Worked mutants of a nanobody against a ComEA family DNA-binding protein

The target is a ComEA family DNA-binding protein from Corynebacterium accolens, and the binder is a nanobody. Every structure and every binding outcome below is computed by a structure prediction model, not measured in a laboratory.

Target sequence: PDPALADAPTAAPAGGDKISLNSATAAELMELNGVGEVTAEAIVSFREERGGFKDVEELLEVSGIGPAKFAKLKDDVQL
Starting nanobody, the first baseline: DVQLQASGGGSVQAGGSLRLSCVASQNTEIFLLLGWYRQVPGSQRERVALIIGDLLDYAGSVEGRFTISRDNAKNSIYLQMNNLKPEDSAVYYCRAIRRGSYWGQGTQVTVSS

Backbone model:
């Protein structure tokens, strides 16, 4: 796939605005509060090493995500 | 290695109260997350109440009725469940996170109308 397909089209504003931890791109992850490029890449690396997230609470094991940041993120993500 | 032991489940009529306890084999201050989850057969385990650092977090369905607390001197967390409803019936599990996720065995809560 070329980089143009990685653009995040704003097309589907259906209910549920949560970002998928197991399928979101790094660019989509950066839309989360407190998640910049380094943290977004850490999230992607974590899921690749583990074969995906088992639940949202595993974000606490990702480098750069401590309790305070996780508390801000937890309601904006899903698997 | 962390071991968690949950207790305090039982049967109670709607409107009643129960208090769950979970004892950790290590000091509860070291964990990034401590909390309670519940599971009804055939469903995914769901969050009930969590301690995340200094923040308390509750599922909307239990907010105002359940209270999570921690007693670090006893390496324990508790879930005080008030005004129980039949939909609160489930197996309740405690969890701790620090470099990995640790689960207690379940304790059954049954609320009859």
């Amino acid at each position: 796939p070329d980089p143009a397909l990685a653009d995040a089209p704003t097309a589907a504003p259906a209910g549920g605005d949560k970002i998928s931890l197991n399928s979101a791109t790094a660019a989509e992850l950066m839309e989360l509060n407190g998640v910049g490029e380094v943290t977004a890449e850490a999230i992607v690396s974590f899921r690749e090493e583990r074969g995906g997230f088992k639940d949202v609470e595993e974000l606490l094991e990702v480098s750069g995500i401590g309790p305070a940041k996780f508390a801000k993120l937890k309601d904006d993500v899903q698997l | 290695d962390v071991q968690l032991q949950a207790s305090g489940g039982g049967s109670v009529q709607a409107g009643g109260s129960l208090r769950l306890s979970c004892v950790a084999s290590q000091n509860t201050e070291i964990f990034l997350l401590l909390g309670w989850y519940r599971q009804v057969p055939g469903s995914q385990r769901e969050r009930v109440a969590l301690i995340i650092g200094d923040l308390l977090d509750y599922a909307g369905s239990v907010e105002g009725r359940f209270t999570i607390s921690r007693d670090n001197a006893k390496n324990s967390i508790y879930l005080q469940m008030n005004n129980l409803k039949p939909e609160d019936s489930a197996v309740y599990y405690c969890r701790a996170i620090r470099r990995g996720s640790y689960w207690g065995q379940g304790t059954q809560v049954t609320v009859s109308s």

1. Evaluate the effect of L32K, a change in CDR1, on the affinity of the binder for the target. Predicted affinity increases, and this mutant becomes the baseline. In the starting design, binder L32 packs against target L60 and P67. K32 keeps both of those contacts, and its side chain also hydrogen-bonds to the backbone of target L60 and I65. Elsewhere, binder L50 now packs on target E57. A likely reason is that lysine has a long hydrocarbon chain that can stay against the greasy residues, plus a charged end that can hydrogen-bond.

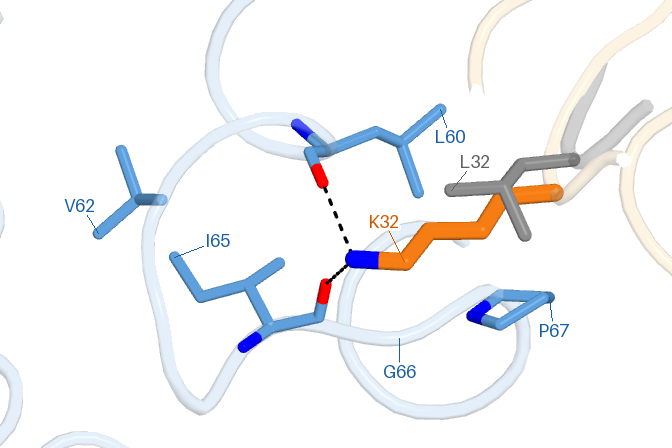
Close-up of L32K, with the old side chain in gray, the new one in orange and target residues L60, V62, I65, G66 and P67 in blue. In every panel, a dashed line is a polar contact in that particular model; the description keeps to bonds found in a majority of the models.

2. Would G53F, in CDR2, be considered an affinity-maturing change? No, it is predicted to erode affinity severely, so the baseline stays as it was. G53 sits at the edge of the interface, with only slight contact to target P67. With F53 the model cannot settle on a reliable placement of the nanobody, so there are no new contacts to interpret. Phenylalanine is far larger than glycine, and there may be too little room for it here.

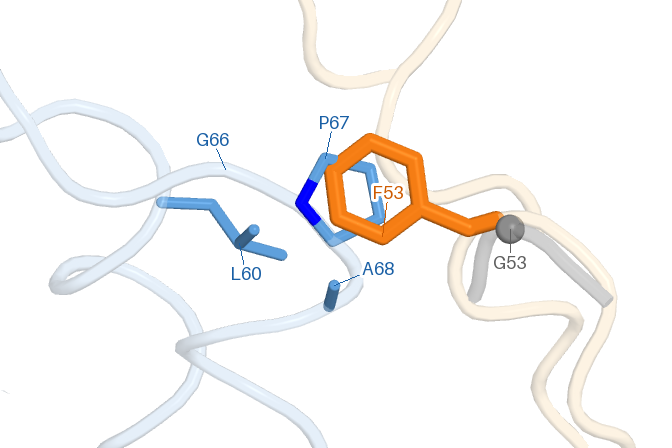
Close-up of G53F, the variant laid onto the earlier design's pose, with target residues L60, G66, P67 and A68.

3. Would S101R, in CDR3, tighten or loosen the grip on the target? It should loosen it, by a large margin, and the baseline is kept. S101 hydrogen-bonds to target E61. With R101 the predicted complex is no longer trustworthy, and that bond cannot be counted on. Arginine's positive charge might seem welcome beside an acidic residue, so the more likely problem is its size.

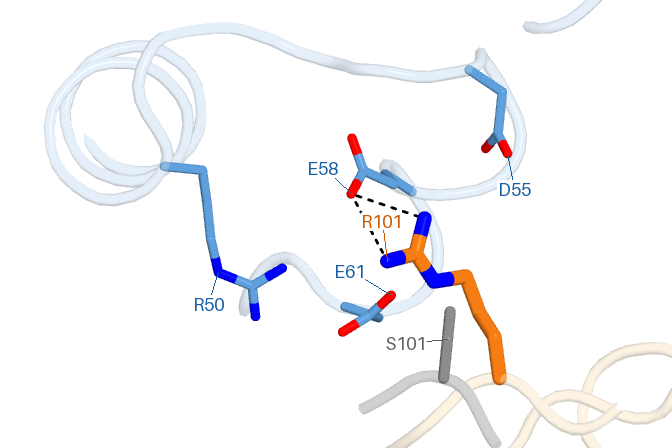
Close-up of S101R, with target residues R50, D55, E58 and E61.

4. What happens to binding of the target when the binder carries R98L, in CDR3? Binding probably improves, and the baseline now carries L98 along with K32. The contacts don't explain the gain. Both R98 and L98 only graze target L60, and the mutant even loses the packing of binder Y37 on target E57. The change removes a positive charge from the loop, but nothing in the model shows why that should help.

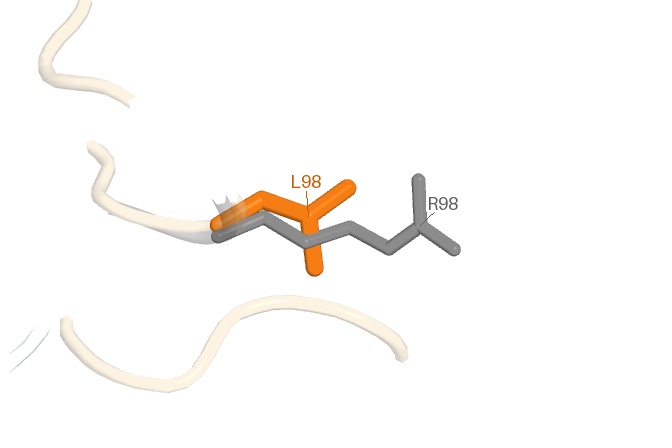
Close-up of R98L, with no target residue close enough to be drawn.

5. Evaluate the effect of L33V, in CDR1, on the affinity of the binder for the target. Predicted affinity falls sharply, and the baseline is unchanged. L33 packs against target E57 and L60, near the middle of the contact surface. With V33 the model gives no dependable arrangement of the two proteins. Valine is just as greasy but shorter, so it may fail to fill the space that leucine occupies.

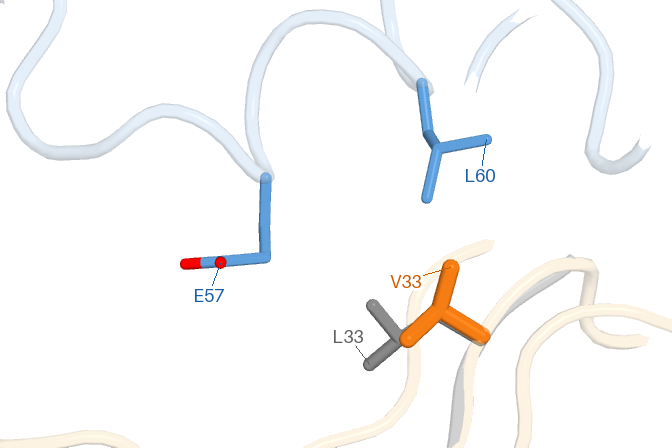
Close-up of L33V, the variant laid onto the earlier design's pose, with target residues E57 and L60.

6. Would K32T, in CDR1, be considered an affinity-maturing change? No, it is expected to erode affinity, and K32 stays in the baseline. K32 hydrogen-bonds to the backbone of target L60 and packs on L60 and P67, whereas T32 has only a faint contact with L60. Binder L33 and L50 also lose their packing on target E57, and S101 loses its bond to E61. Binder R47 gains a salt bridge with E57 and packing on K74, and I52 gains packing on A71, but these don't appear to compensate. Threonine is probably too short to do lysine's work.

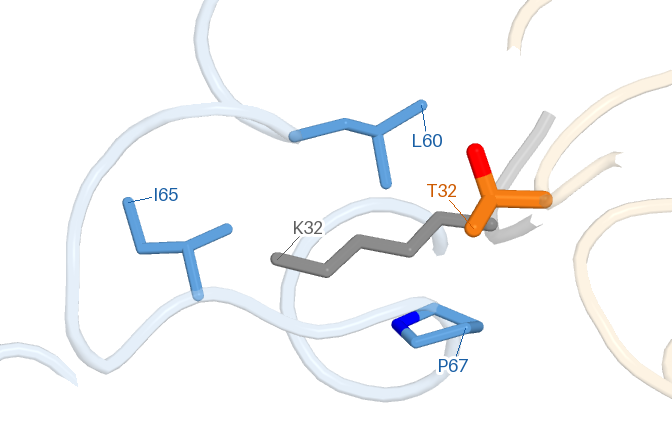
Close-up of K32T, with target residues L60, I65 and P67.

7. Would R95K, in CDR3, tighten or loosen the grip on the target? It should loosen it, so R95 remains in the baseline. Both residues form salt bridges with target D55 and E57, so the positive charge alone does not account for arginine's advantage. With K95 the whole pose shifts. Binder K32 loses its bond to the L60 backbone and its packing on P67, and L50 comes away from E57. K32 gains packing on E61, while Y37 and R47 gain contacts with E57. The two side chains differ in size and shape, which may be why the nanobody settles differently.

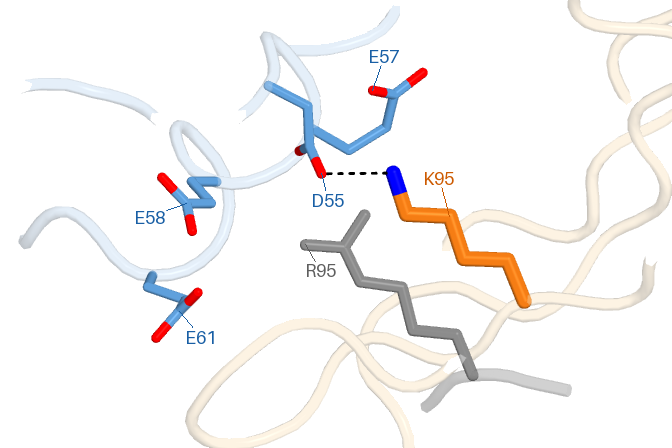
Close-up of R95K, with target residues D55, E57, E58 and E61.

8. What happens to binding of the target when the binder carries D57S, in CDR2? Binding probably stays level, and the baseline keeps D57. The aspartate forms a salt bridge with target K74. Serine has no charge, and S57 makes only slight contact there. Meanwhile binder R47 gains packing and a salt bridge with target E57, and I52 packs on K74. Those gains may offset the lost salt bridge.

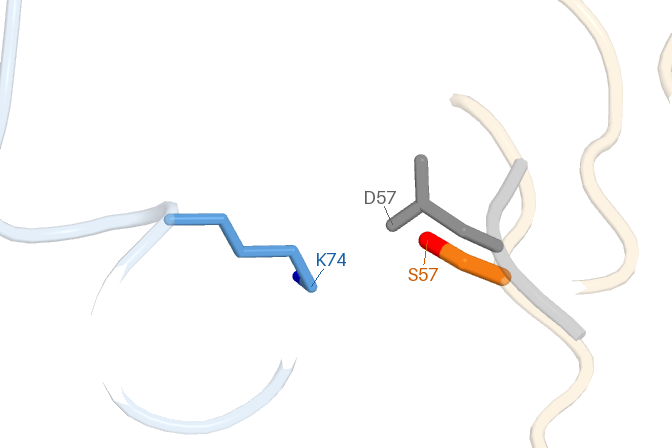
Close-up of D57S, with target residue K74.

9. Evaluate the effect of I97Y, in CDR3, on the affinity of the binder for the target. There is no discernible effect on predicted affinity, and I97 stays. The isoleucine packs on target E57 and L60. Y97 instead packs on E57, E58 and E61 and hydrogen-bonds to E61, which suits a side chain with both a ring and a hydroxyl. The pose shifts, however. Binder R47 gains contacts with E57 and K74, and L33 gains F70, but L33 and L50 leave E57 and K32 leaves P67. The gains and losses plausibly cancel.

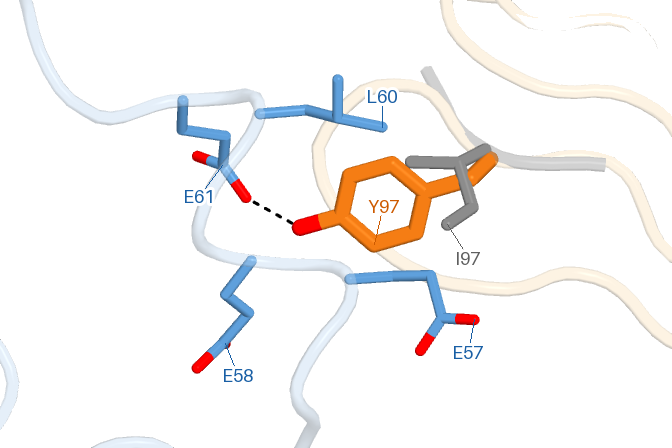
Close-up of I97Y, the old binder laid onto the new pose, with target residues E57, E58, L60 and E61.

10. Would S101K, in CDR3, be considered an affinity-maturing change? No, predicted affinity drops steeply, and the baseline stands. S101 hydrogen-bonds to target E61, but with K101 the model finds no binding arrangement it can support. As with S101R, a positive charge near an acidic residue does not rescue the mutant, which again suggests that a long side chain does not fit here.

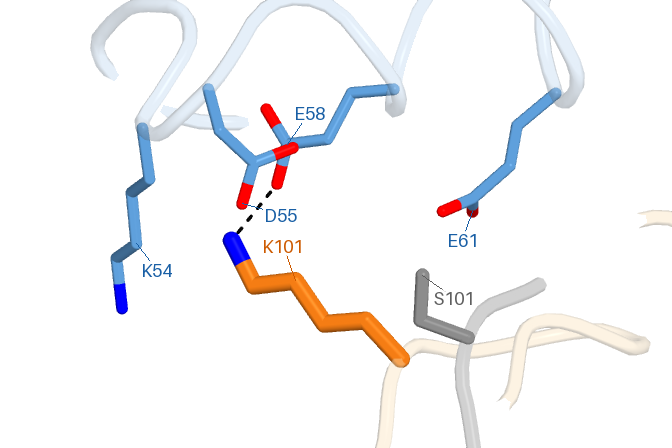
Close-up of S101K, with target residues K54, D55, E58 and E61.

11. Would L33Y, in CDR1, tighten or loosen the grip on the target? It should loosen it greatly, and L33 stays. The packing of L33 on target E57 and L60 cannot be replaced with any confidence, because the pose with Y33 is unreliable. Tyrosine is bulkier than leucine and carries a polar hydroxyl, and either could be poorly suited to this spot.

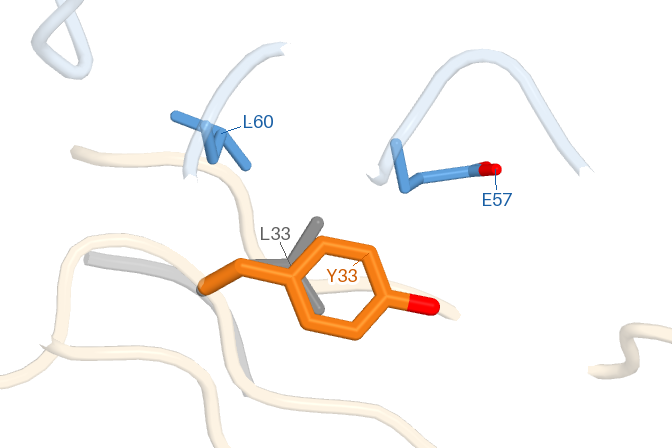
Close-up of L33Y, with target residues E57 and L60.

12. What happens to binding of the target when the binder carries L33E, in CDR1? Binding probably deteriorates badly, and the baseline does not move. L33 lies against target E57 and L60. E33 would bring a negative charge to a place that already holds the acidic E57, and repulsion is a likely reason that the model loses the complex.

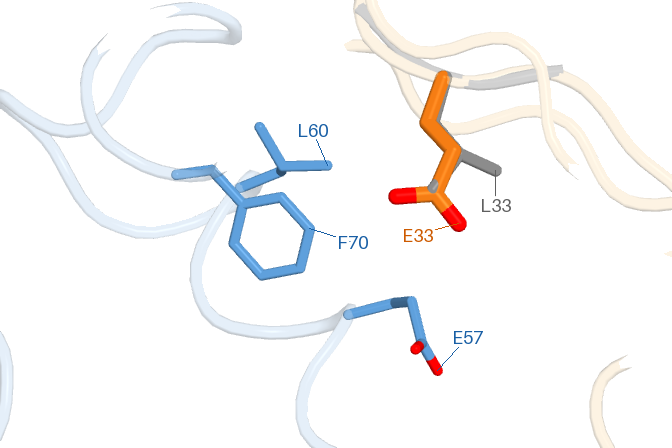
Close-up of L33E, the variant laid onto the earlier design's pose, with target residues E57, L60 and F70.

13. Evaluate the effect of S101N, in CDR3, on the affinity of the binder for the target. Predicted affinity decreases, though less drastically than with arginine or lysine at this position, and S101 is kept. The serine's hydrogen bond to target E61 disappears, and N101 has only marginal contact with E58 and E61. Asparagine is polar too, so polarity alone is not enough. Its larger size may be what costs the bond.

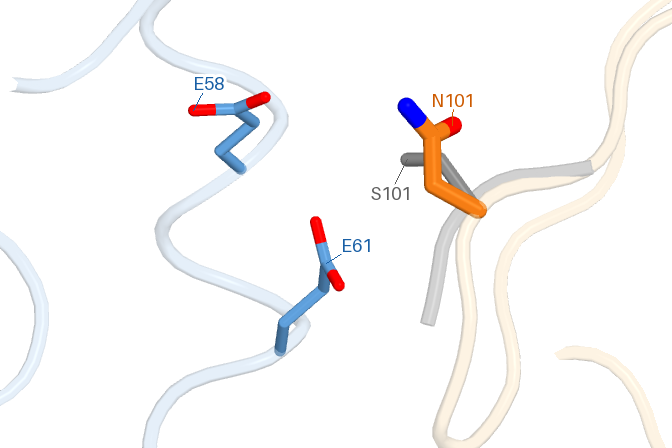
Close-up of S101N, with target residues E58 and E61.

14. Would G53R, in CDR2, be considered an affinity-maturing change? No, it is predicted to erode affinity severely, and G53 remains. Here the model does offer a pose, and R53 packs on target P67, which G53 hardly meets. The nanobody shifts, though. Binder R47 gains salt bridges with target E57 and D75 and packing on K74, while K32 loses P67 and both L33 and L50 lose E57. The added bulk probably pushes the binder out of its better position.

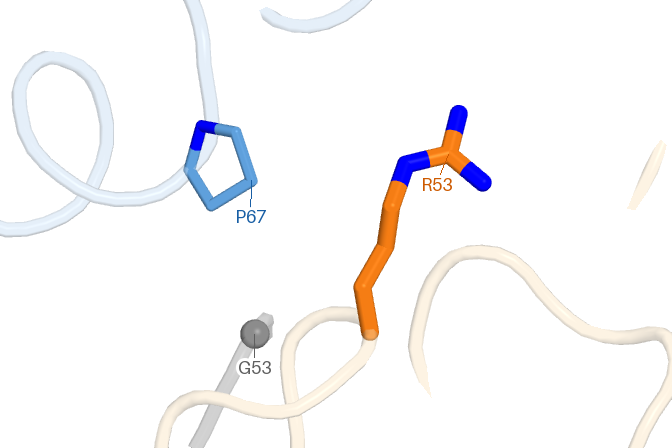
Close-up of G53R, with target residue P67.

15. Would G100A, in CDR3, tighten or loosen the grip on the target? It should tighten it, and A100 joins K32 and L98 in the baseline. The contacts give no explanation, since both G100 and A100 barely reach target E61 and nothing else changes. Alanine generally makes a loop less flexible than glycine does, which might help, but the model does not show this.

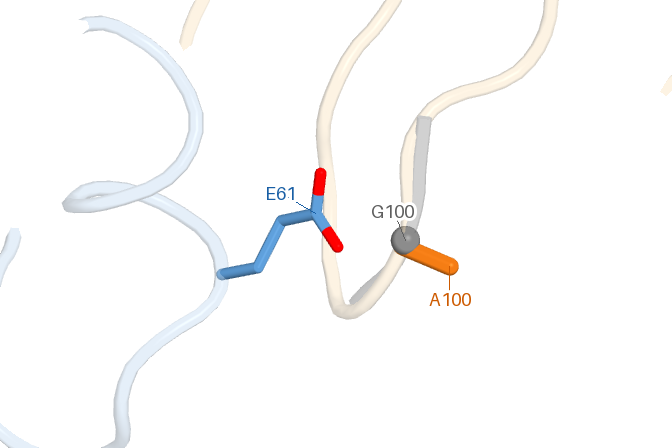
Close-up of G100A, with target residue E61.

16. What happens to binding of the target when the binder carries L33R, in CDR1? Binding probably deteriorates severely, and the baseline stays as it is. L33 packs on target E57 and L60. R33 could in principle pair with the acidic E57, yet no credible complex emerges. A long, charged side chain is probably a poor substitute for leucine's compact, greasy one.

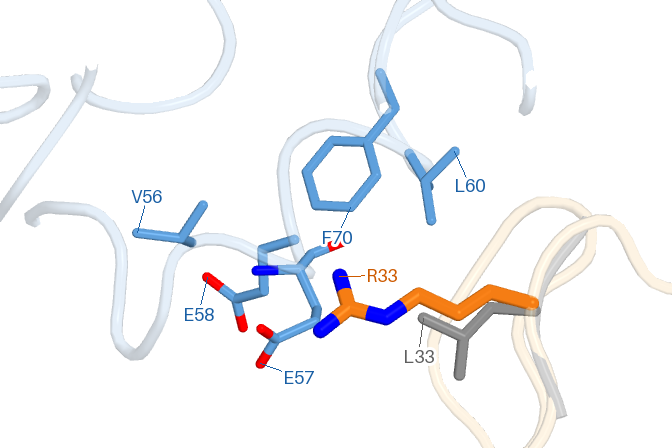
Close-up of L33R, the variant laid onto the earlier design's pose, with target residues V56, E57, E58, L60 and F70.

The best design overall is therefore the mutant with L32K, R98L and G100A, which is predicted to bind far better than the starting nanobody.

Final nanobody: DVQLQASGGGSVQAGGSLRLSCVASQNTEIFKLLGWYRQVPGSQRERVALIIGDLLDYAGSVEGRFTISRDNAKNSIYLQMNNLKPEDSAVYYCRAILRASYWGQGTQVTVSS

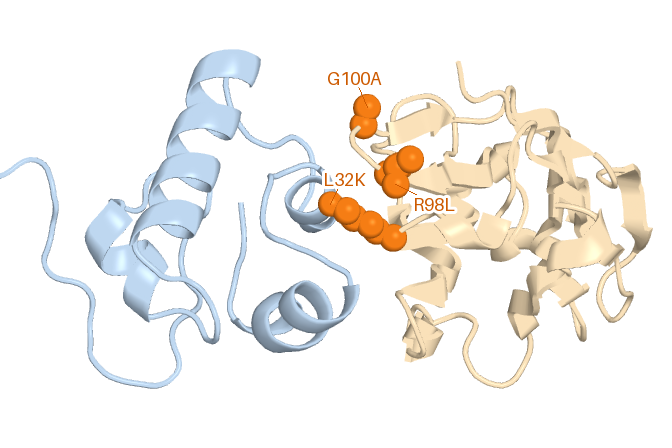
The whole final complex, with the target in pale blue, the binder in pale orange and the side chains that differ from the start as orange spheres.

What does this target want from a binder? Its modelled site combines a greasy patch, including L60, P67 and F70, with acidic residues D55, E57 and E61 and a basic one, K74.

The predictions favor leucine at binder position 33, against L60 and E57. Valine, tyrosine, glutamate and arginine all fail there, so neither a shorter, a bulkier nor a charged side chain is a safe swap. At position 32 they favor lysine, which is long enough to pack on L60 and P67 and also bond to the target's backbone. Leucine and threonine both rank lower.

At position 95 arginine is preferred over lysine, even though both reach D55 and E57. At position 101 small, polar serine suits E61 best. Asparagine costs affinity, and lysine and arginine cost much more. Position 53 should stay glycine, since phenylalanine and arginine are both strongly disfavored.

Two positions look more forgiving. Serine can replace D57 despite losing the salt bridge with K74, and tyrosine can replace I97, each with little predicted change. Leucine at 98 and alanine at 100 are favored too, but their contacts don't say why, so they are weaker guides to other designs. Above all, the predictions advise against adding bulk at 53 or 101, or charge at 33, even where a new contact or a nearby opposite charge makes it look attractive.